# Shaping a nanobody against a Thioalkalivibrio protein

The target is an aspartate/homoserine dehydrogenase NAD-binding domain-containing protein from Thioalkalivibrio, possibly just one domain of it.

Target sequence: MAIQIAIVGLGRVGGRFLELLLDSDTPGMEISAVSEQGDTDGRKLAQARGIPVESVEEILARGDQVDVVYDLTGQAEVRQRLREGMQRGGNCHTVVAPEVMAHLTWSLLTHEAPPDVHANMGY

Starting nanobody (VHH): QVQLQESGGGLVQAGGSLRLSCAASGSISDFVFTGWYRQAPGKQRELLASISINGNKYYADSVKDRFTISRDNAKNTVYLQINSLKPEDTAVYYCNSYQSAGPTEYDDYWGQGTQVTVSS

Modelled complex:
Amino acid sequence: MAIQIAIVGLGRVGGRFLELLLDSDTPGMEISAVSEQGDTDGRKLAQARGIPVESVEEILARGDQVDVVYDLTGQAEVRQRLREGMQRGGNCHTVVAPEVMAHLTWSLLTHEAPPDVHANMGY
Amino acid sequence: QVQLQESGGGLVQAGGSLRLSCAASGSISDFVFTGWYRQAPGKQRELLASISINGNKYYADSVKDRFTISRDNAKNTVYLQINSLKPEDTAVYYCNSYQSAGPTEYDDYWGQGTQVTVSS
């Protein structure tokens, strides 16, 4: 059974992360849906690969069918929408992964040092 | 602006049943989640059941064998069937809808509540 992943935010970072995951061709994971409001390269890539482009709320409505949501928006209001929506749906399963987890995933897949995670952790 | 109206509460003996209704002024097919909550005096409001825009249902462990959530999109109404009632189910029952209001705002609407009282 594949790990179901959603990605919220397909700007420069999120688009590159999507590309990385698709190029990895790793069995055992699938991208269920992505969310991006703008006409970014990442959104176009998702559409070209037949990945559903959904709102944050549509992703939330999938419930525990999504294992991990990468929040790559850097926006506090998106983080709050994810938290509140999971509470309203009673979702105790889905993990919200912040940008630092995407950087860790990136490093594991590419064997490159992670980007500057200290800028995102407020040190 | 969505308005929610609960009905169907009342006094019932232990072991009895009620069907609560939540009528919405707008289309419930657009709500990401519609949920039933309850709050007993001195306690926190707790989520009992939720139904998503996709029809997925959630039940709290304390009620999942006794409560059933459903919706009727044609009537813009969400129901909660509450069976095998116990005195500890005595509370005010609230309906809630959750949906995105836009880029920076939430839509989190609550009804006024309906009282359920279960006598032993």

Numbering runs sequentially along each chain and follows no antibody scheme. All structures and binding effects here come from a prediction model, not from laboratory tests.

The site spans two helical stretches of the target, E57 to R62 and E77 to G89, and the loop residues after each. The binder's CDR1 faces both helices, CDR2 lies by target A61 and G89, and CDR3 reaches target E57 and the stretch from E77 to R88. Replacements are always in the binder, and each mutant is built on and compared with the running best.

## 1. P103A

P103 in CDR3 only grazes target E77. The mutant ranks higher and becomes the running best. A103 has no lasting contact with the target, while binder S50 now rests against target G89. Removing proline may let the loop settle more comfortably.

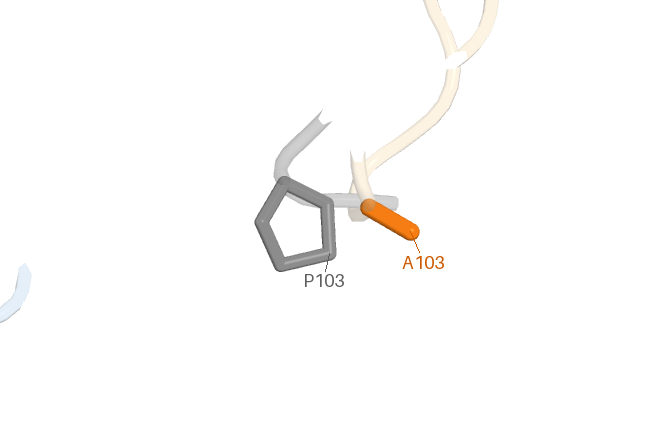
P103A, with no target residue near enough to draw; close-ups show old side chains in gray, new ones in orange and target residues in blue. The close-ups each come from a single predicted structure, whose polar contacts are dashed; some don't hold up in repeat predictions, and the text doesn't count them.

## 2. S50G + Y106M

S50 in CDR2 hydrogen-bonds to the backbone of target R88 and touches G89, and Y106 in CDR3 lies against target E84. The pair is predicted to be severely damaging. The model cannot place the binder with confidence. Losing the serine hydroxyl, the aromatic ring or both could be responsible.

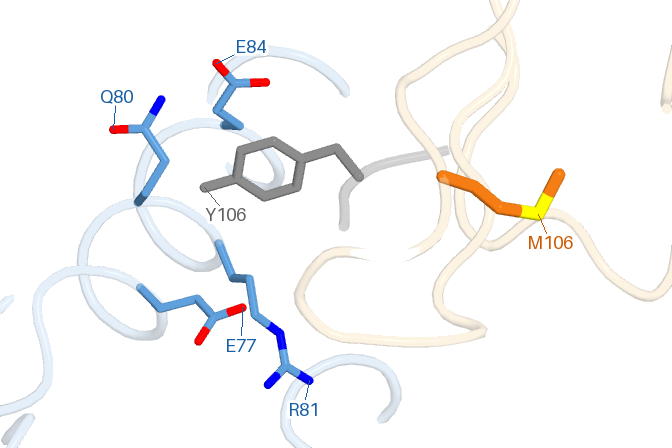
Y106M, overlaid on the earlier pose, with target E77, Q80, R81 and E84.

## 3. Y98E

Y98 in CDR3 covers target E84, G85 and R88 and hydrogen-bonds to the backbone of R81. The mutant ranks far lower, with no reliable binding pose. Glutamate probably fails to cover the helix as a ring does, and it would bring negative charge close to target E84.

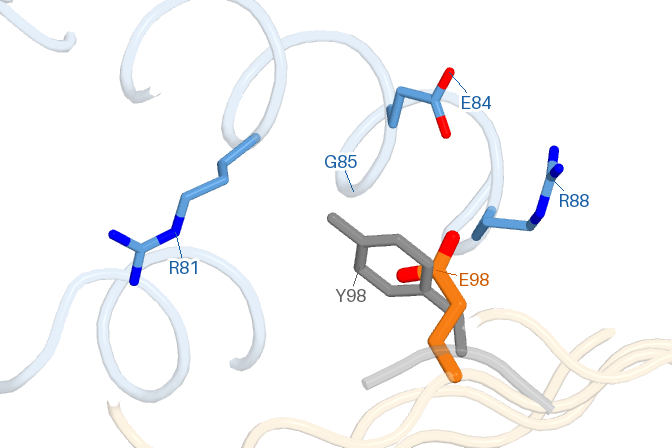
Y98E, overlaid on the earlier pose, with target R81, E84, G85 and R88.

## 4. N56F

N56 in CDR2 hydrogen-bonds to the backbone of target A61. This mutant is predicted to bind worse. F56 merely brushes target A61 and R62, and binder S50 loses its bond to target R88. A nonpolar ring seems poorly suited to this polar edge of the site.

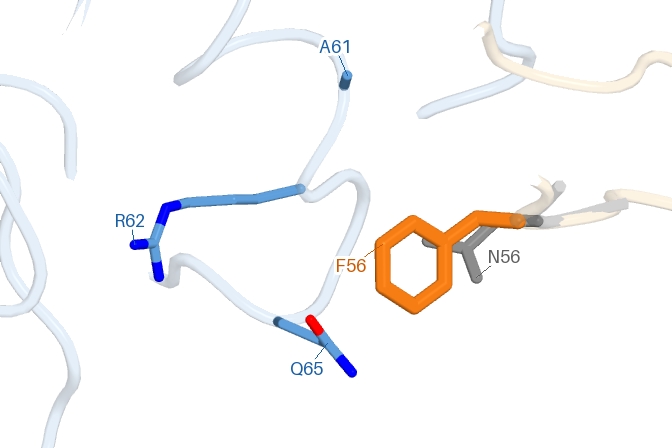
N56F beside target A61, R62 and Q65.

## 5. S52N + N56D

In CDR2, S52 lightly touches target A61, and N56 bonds to its backbone. The mutant is far inferior by the score, and its placement is uncertain. Asparagine may crowd position 52, or aspartate, which cannot donate a hydrogen bond, may sit badly among backbone carbonyls.

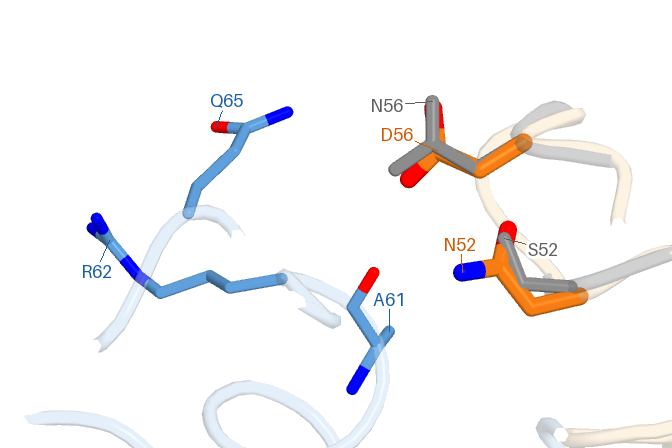
S52N + N56D, overlaid on the earlier pose, with target A61, R62 and Q65.

## 6. T34N + N56R + T104E

Binder T34 has no regular target partner, N56 bonds to the backbone of target A61, and T104 in CDR3 rests on target E77. The combination is predicted to be advantageous, and all three replacements are carried forward.

R56 forms a salt bridge with target D64 and lies along Q65, E104 hydrogen-bonds to target Q37, and N34 stays out of contact. Binder Y106 gains contact with target E57, while binder N96 and Y98 lose their hydrogen bonds and S50 leaves target G89. The new polar contacts may outweigh these losses, but no single replacement can be credited.

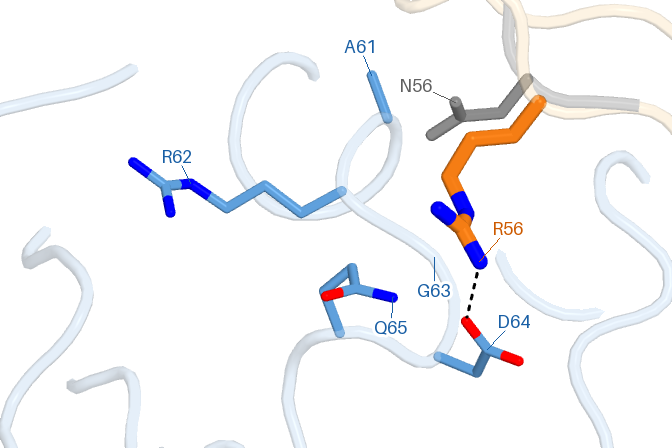
N56R with target A61, R62, G63, D64 and Q65.

## 7. Y58L + E105A

Y58 in CDR2 lies over target G89 and G90, whereas E105 in CDR3 makes no persistent contact. The mutant ranks lower. L58 meets target D64 and N91, and A105 remains free. Binder S50 shifts its hydrogen bond from target R88 to G89, and binder E104 lets go of target Q37. These mixed changes do not reveal which replacement is costly.

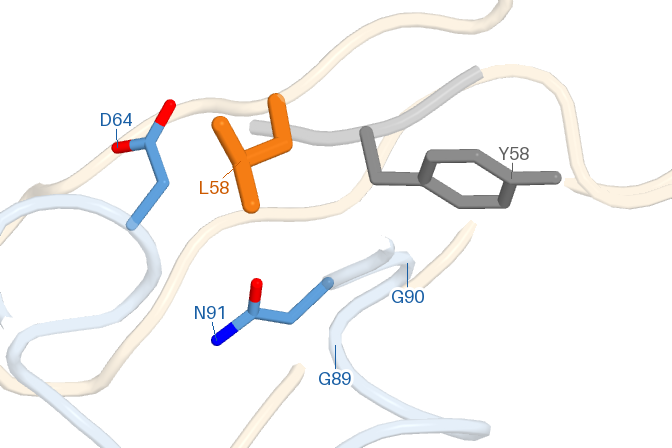
Y58L with target D64, G89, G90 and N91.

## 8. F33D + I53T

F33 in CDR1 nestles against target L60, R88 and G89, and I53 in CDR2 skims target A61. The mutant is predicted to bind much worse and yields no dependable pose. A charged carboxylate is probably a poor substitute for a ring on this largely nonpolar patch, though I53T may contribute.

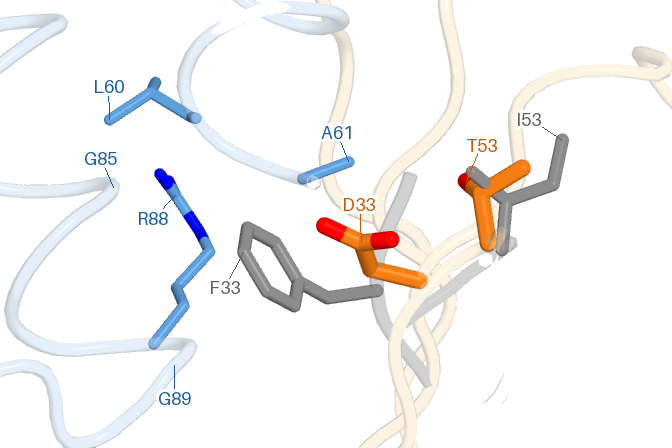
F33D + I53T, overlaid on the earlier pose, with target L60, A61, G85, R88 and G89.

## 9. Q99R + D107Y

Neither Q99 nor D107, both in CDR3, consistently touches the target. The mutant is superior by the score and takes over as the running best. The new side chains also stay clear, but binder Y98 regains contact with target E84 and G85, and binder S50 with target G89. Binder E104 and Y106 lose their contacts with target Q37 and E57, respectively. The benefit may be indirect, through the shape or charge of the loop.

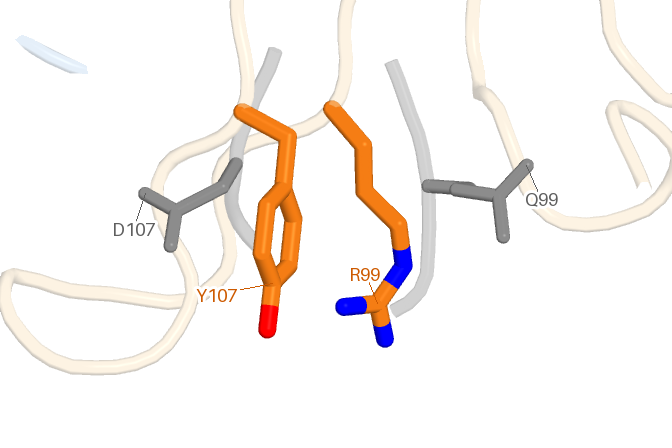
Q99R + D107Y, with no target residue close enough to appear.

## 10. F33W + N54D

F33 contacts target L60, G85, R88 and G89, while N54 in CDR2 sits against target A61 and bonds to its backbone. The mutant ranks much lower, and the model finds no convincing complex. Tryptophan may be too large, and aspartate lacks the amide that can donate to a backbone carbonyl. Either could explain the drop.

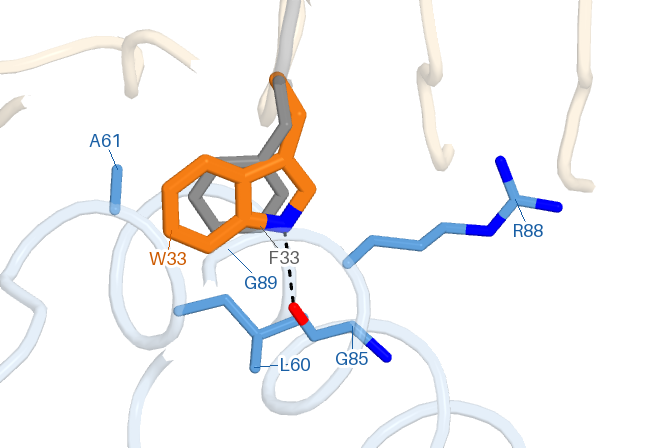
F33W with target L60, A61, G85, R88 and G89.

## 11. S52I + N54L

Binder S52 and N54 both press against target A61, with N54 also bonding to its backbone. Together the replacements are predicted to be highly damaging, leaving the pose unresolved. These greasy side chains cannot hydrogen-bond to the end of the helix, and isoleucine may also be too bulky.

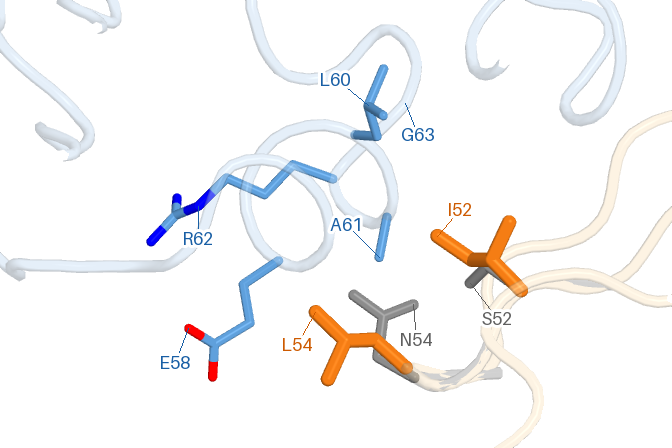
S52I + N54L, overlaid on the earlier pose, with target E58, L60, A61, R62 and G63.

## 12. F33D + N54Y

Binder F33 sits between target L60 and the G85 to G89 stretch, and binder N54 holds the backbone of target A61. By the score, this mutant is greatly inferior. No trustworthy pose emerges. Giving up both the nonpolar ring and the compact amide plausibly weakens the hold on both helices, although their shares cannot be separated.

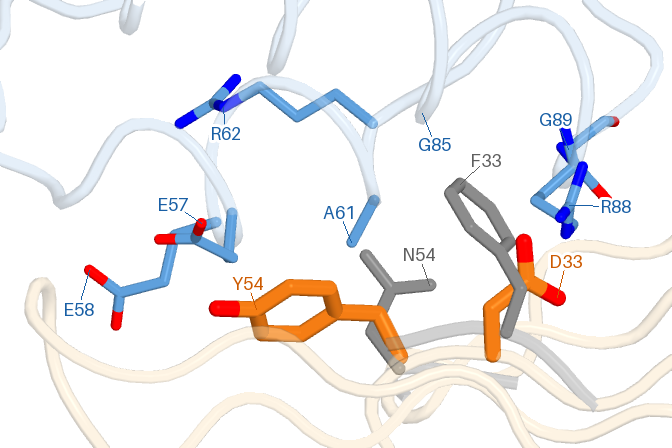
F33D + N54Y, overlaid on the earlier pose, with target E57, E58, A61, R62, G85, R88 and G89.

## 13. F33Y

This replacement adds just a hydroxyl to the ring that touches target L60, G85, R88 and G89. The mutant is predicted to bind worse. Y33 hydrogen-bonds to the backbones of target L60 and G85, and binder G102 and Y106 gain bonds to target E77 and R88, respectively. However, binder S50 loses its hold on target R88 and G89, and binder Y98 slips off target G85. The hydroxyl appears to disturb a close fit, so extra hydrogen bonds need not mean a better design.

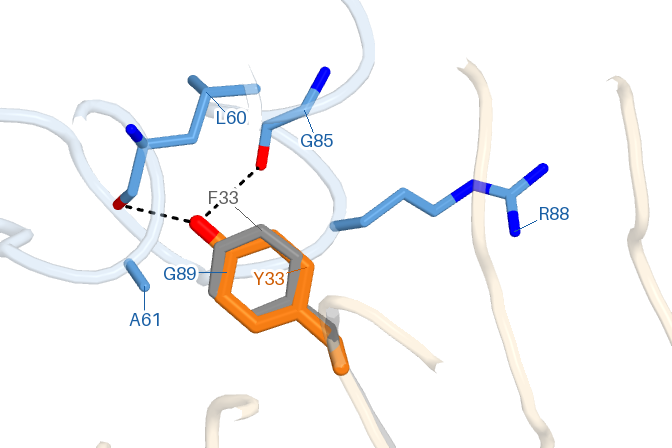
F33Y with target L60, A61, G85, R88 and G89.

## 14. R56Q

In the running best, R56 forms a salt bridge with target D64, touches R62 and Q65, and bonds to the backbone of R62. Glutamine is predicted to be tolerated, with about the same ranking, and the running best stays unchanged. Q56 keeps only the Q65 contact, while binder S52 gains a bond to the backbone of target A61. The salt bridge seems dispensable, perhaps because water competes for it.

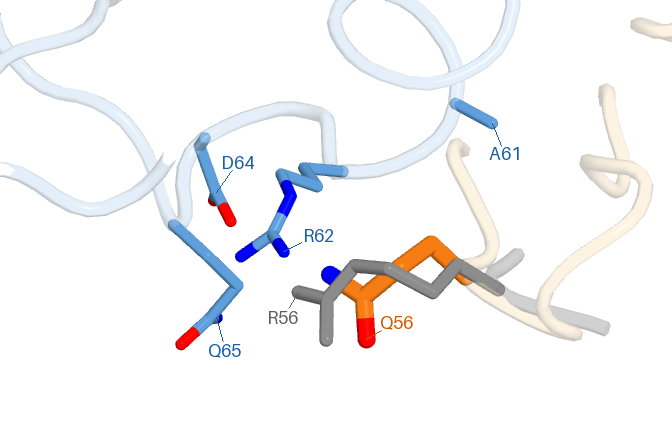
R56Q with target A61, R62, D64 and Q65.

## 15. R56N

The starting asparagine replaces the arginine that reaches target R62, D64 and Q65. The mutant ranks about level, so R56 remains. N56 bonds to the backbone of target R62, and binder S52 again bonds to target A61. Several polar side chains apparently serve here, which cautions against crediting arginine for the gain in mutant 6.

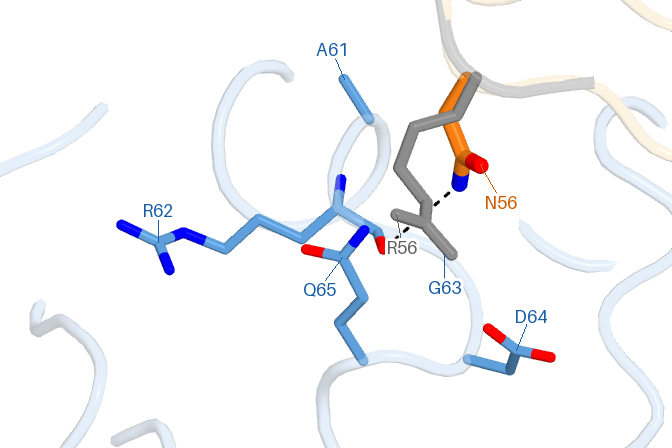
R56N with target A61, R62, G63, D64 and Q65.

## 16. S100R

S100 in CDR3 makes only glancing contact with target E57 and R81. Arginine is predicted to be very damaging, and the binder no longer docks convincingly. Although it could in principle pair with target E57, its length and its charge near target R81 probably count against it.

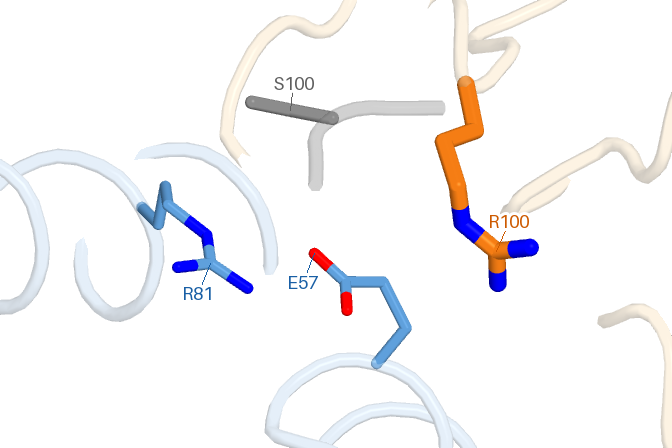
S100R, overlaid on the earlier pose, with target E57 and R81.

## 17. N96T + S100L

In CDR3, N96 brushes target R88, and S100 brushes target E57 and R81. The mutant is inferior by the score. T96 falls out of contact, while L100 fits against target V56, E57 and R81. Binder Y98 and Y106 also engage target R81, but binder S52 and R56 lose their contacts with target A61 and R62, respectively. Bulk at position 100 may tilt CDR2 away, though N96T could share the blame.

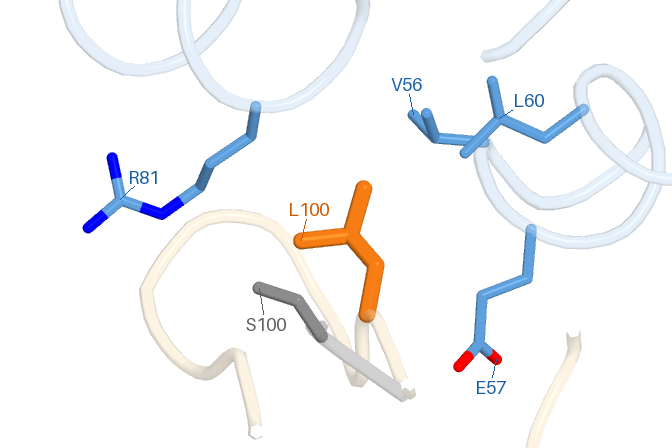
S100L with target V56, E57, L60 and R81.

## 18. D30N + Y58L

D30 in CDR1 has no stable target contact, and Y58 covers target G89 and G90. The mutant is predicted to bind better, and both replacements are kept. N30 stays free, and L58 meets target D64 and N91. Binder S50 moves its bond from target R88 to G89, binder S52 bonds to target A61, and binder R56 releases target R62.

Y58L made the same contacts in mutant 7, which ranked lower. The difference presumably lies in the accompanying replacement or the altered CDR3, so leucine's own contribution remains unknown.

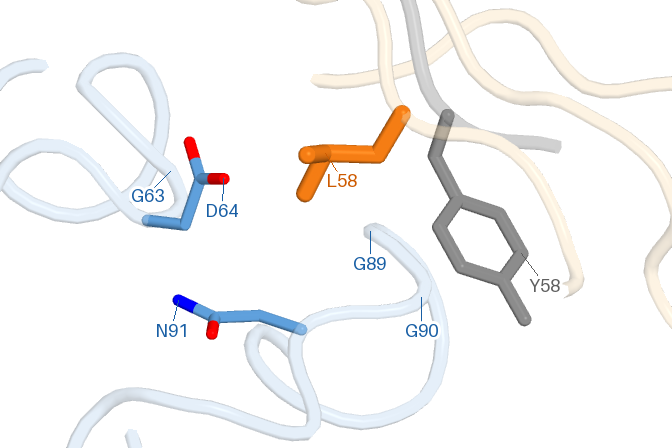
Y58L with target G63, D64, G89, G90 and N91.

## The resulting design

Mutant 18 is the best overall, carrying D30N + T34N + N56R + Y58L + Q99R + P103A + T104E + D107Y. It ranks far higher than the start, and its predicted interface is confident.

Final sequence: QVQLQESGGGLVQAGGSLRLSCAASGSISNFVFNGWYRQAPGKQRELLASISINGRKLYADSVKDRFTISRDNAKNTVYLQINSLKPEDTAVYYCNSYRSAGAEEYYDYWGQGTQVTVSS

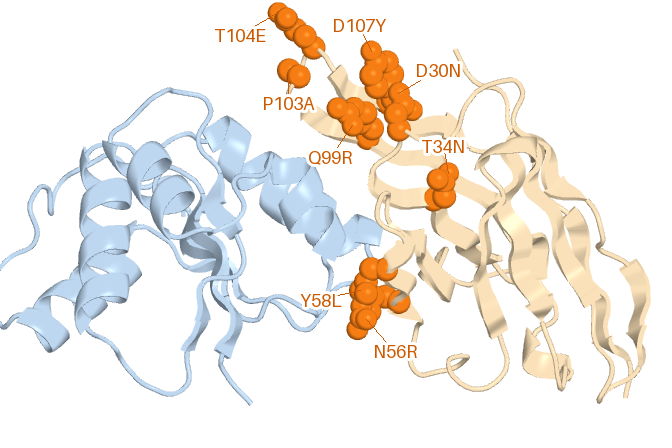
The final complex, with the target pale blue, the binder pale orange and side chains that differ from the start as orange spheres.

## What this target wants

The predictions favor an aromatic core: binder F33 against target L60, G85, R88 and G89, and binder Y98 against target E84 and R88. Binder Y106 and D108 add polar contacts to target R88, and binder V32 touches target E57.

In CDR2, they favor compact hydrogen-bonding side chains, with S50 at the backbone of target G89 and S52 and N54 at that of target A61, although these were only replaced in combinations. Position 56 accepts arginine, glutamine or asparagine, and leucine at 58 can fit beside target D64 and N91.

The models argue against tyrosine at 33, glutamate at 98, phenylalanine at 56 and arginine at 100. Less directly, they discourage aspartate or tryptophan at 33 and acidic or bulky residues at 54. Every predicted gain leaves the core intact and includes a replacement that ends up without lasting target contact, so the surrounding loop positions are worth exploring.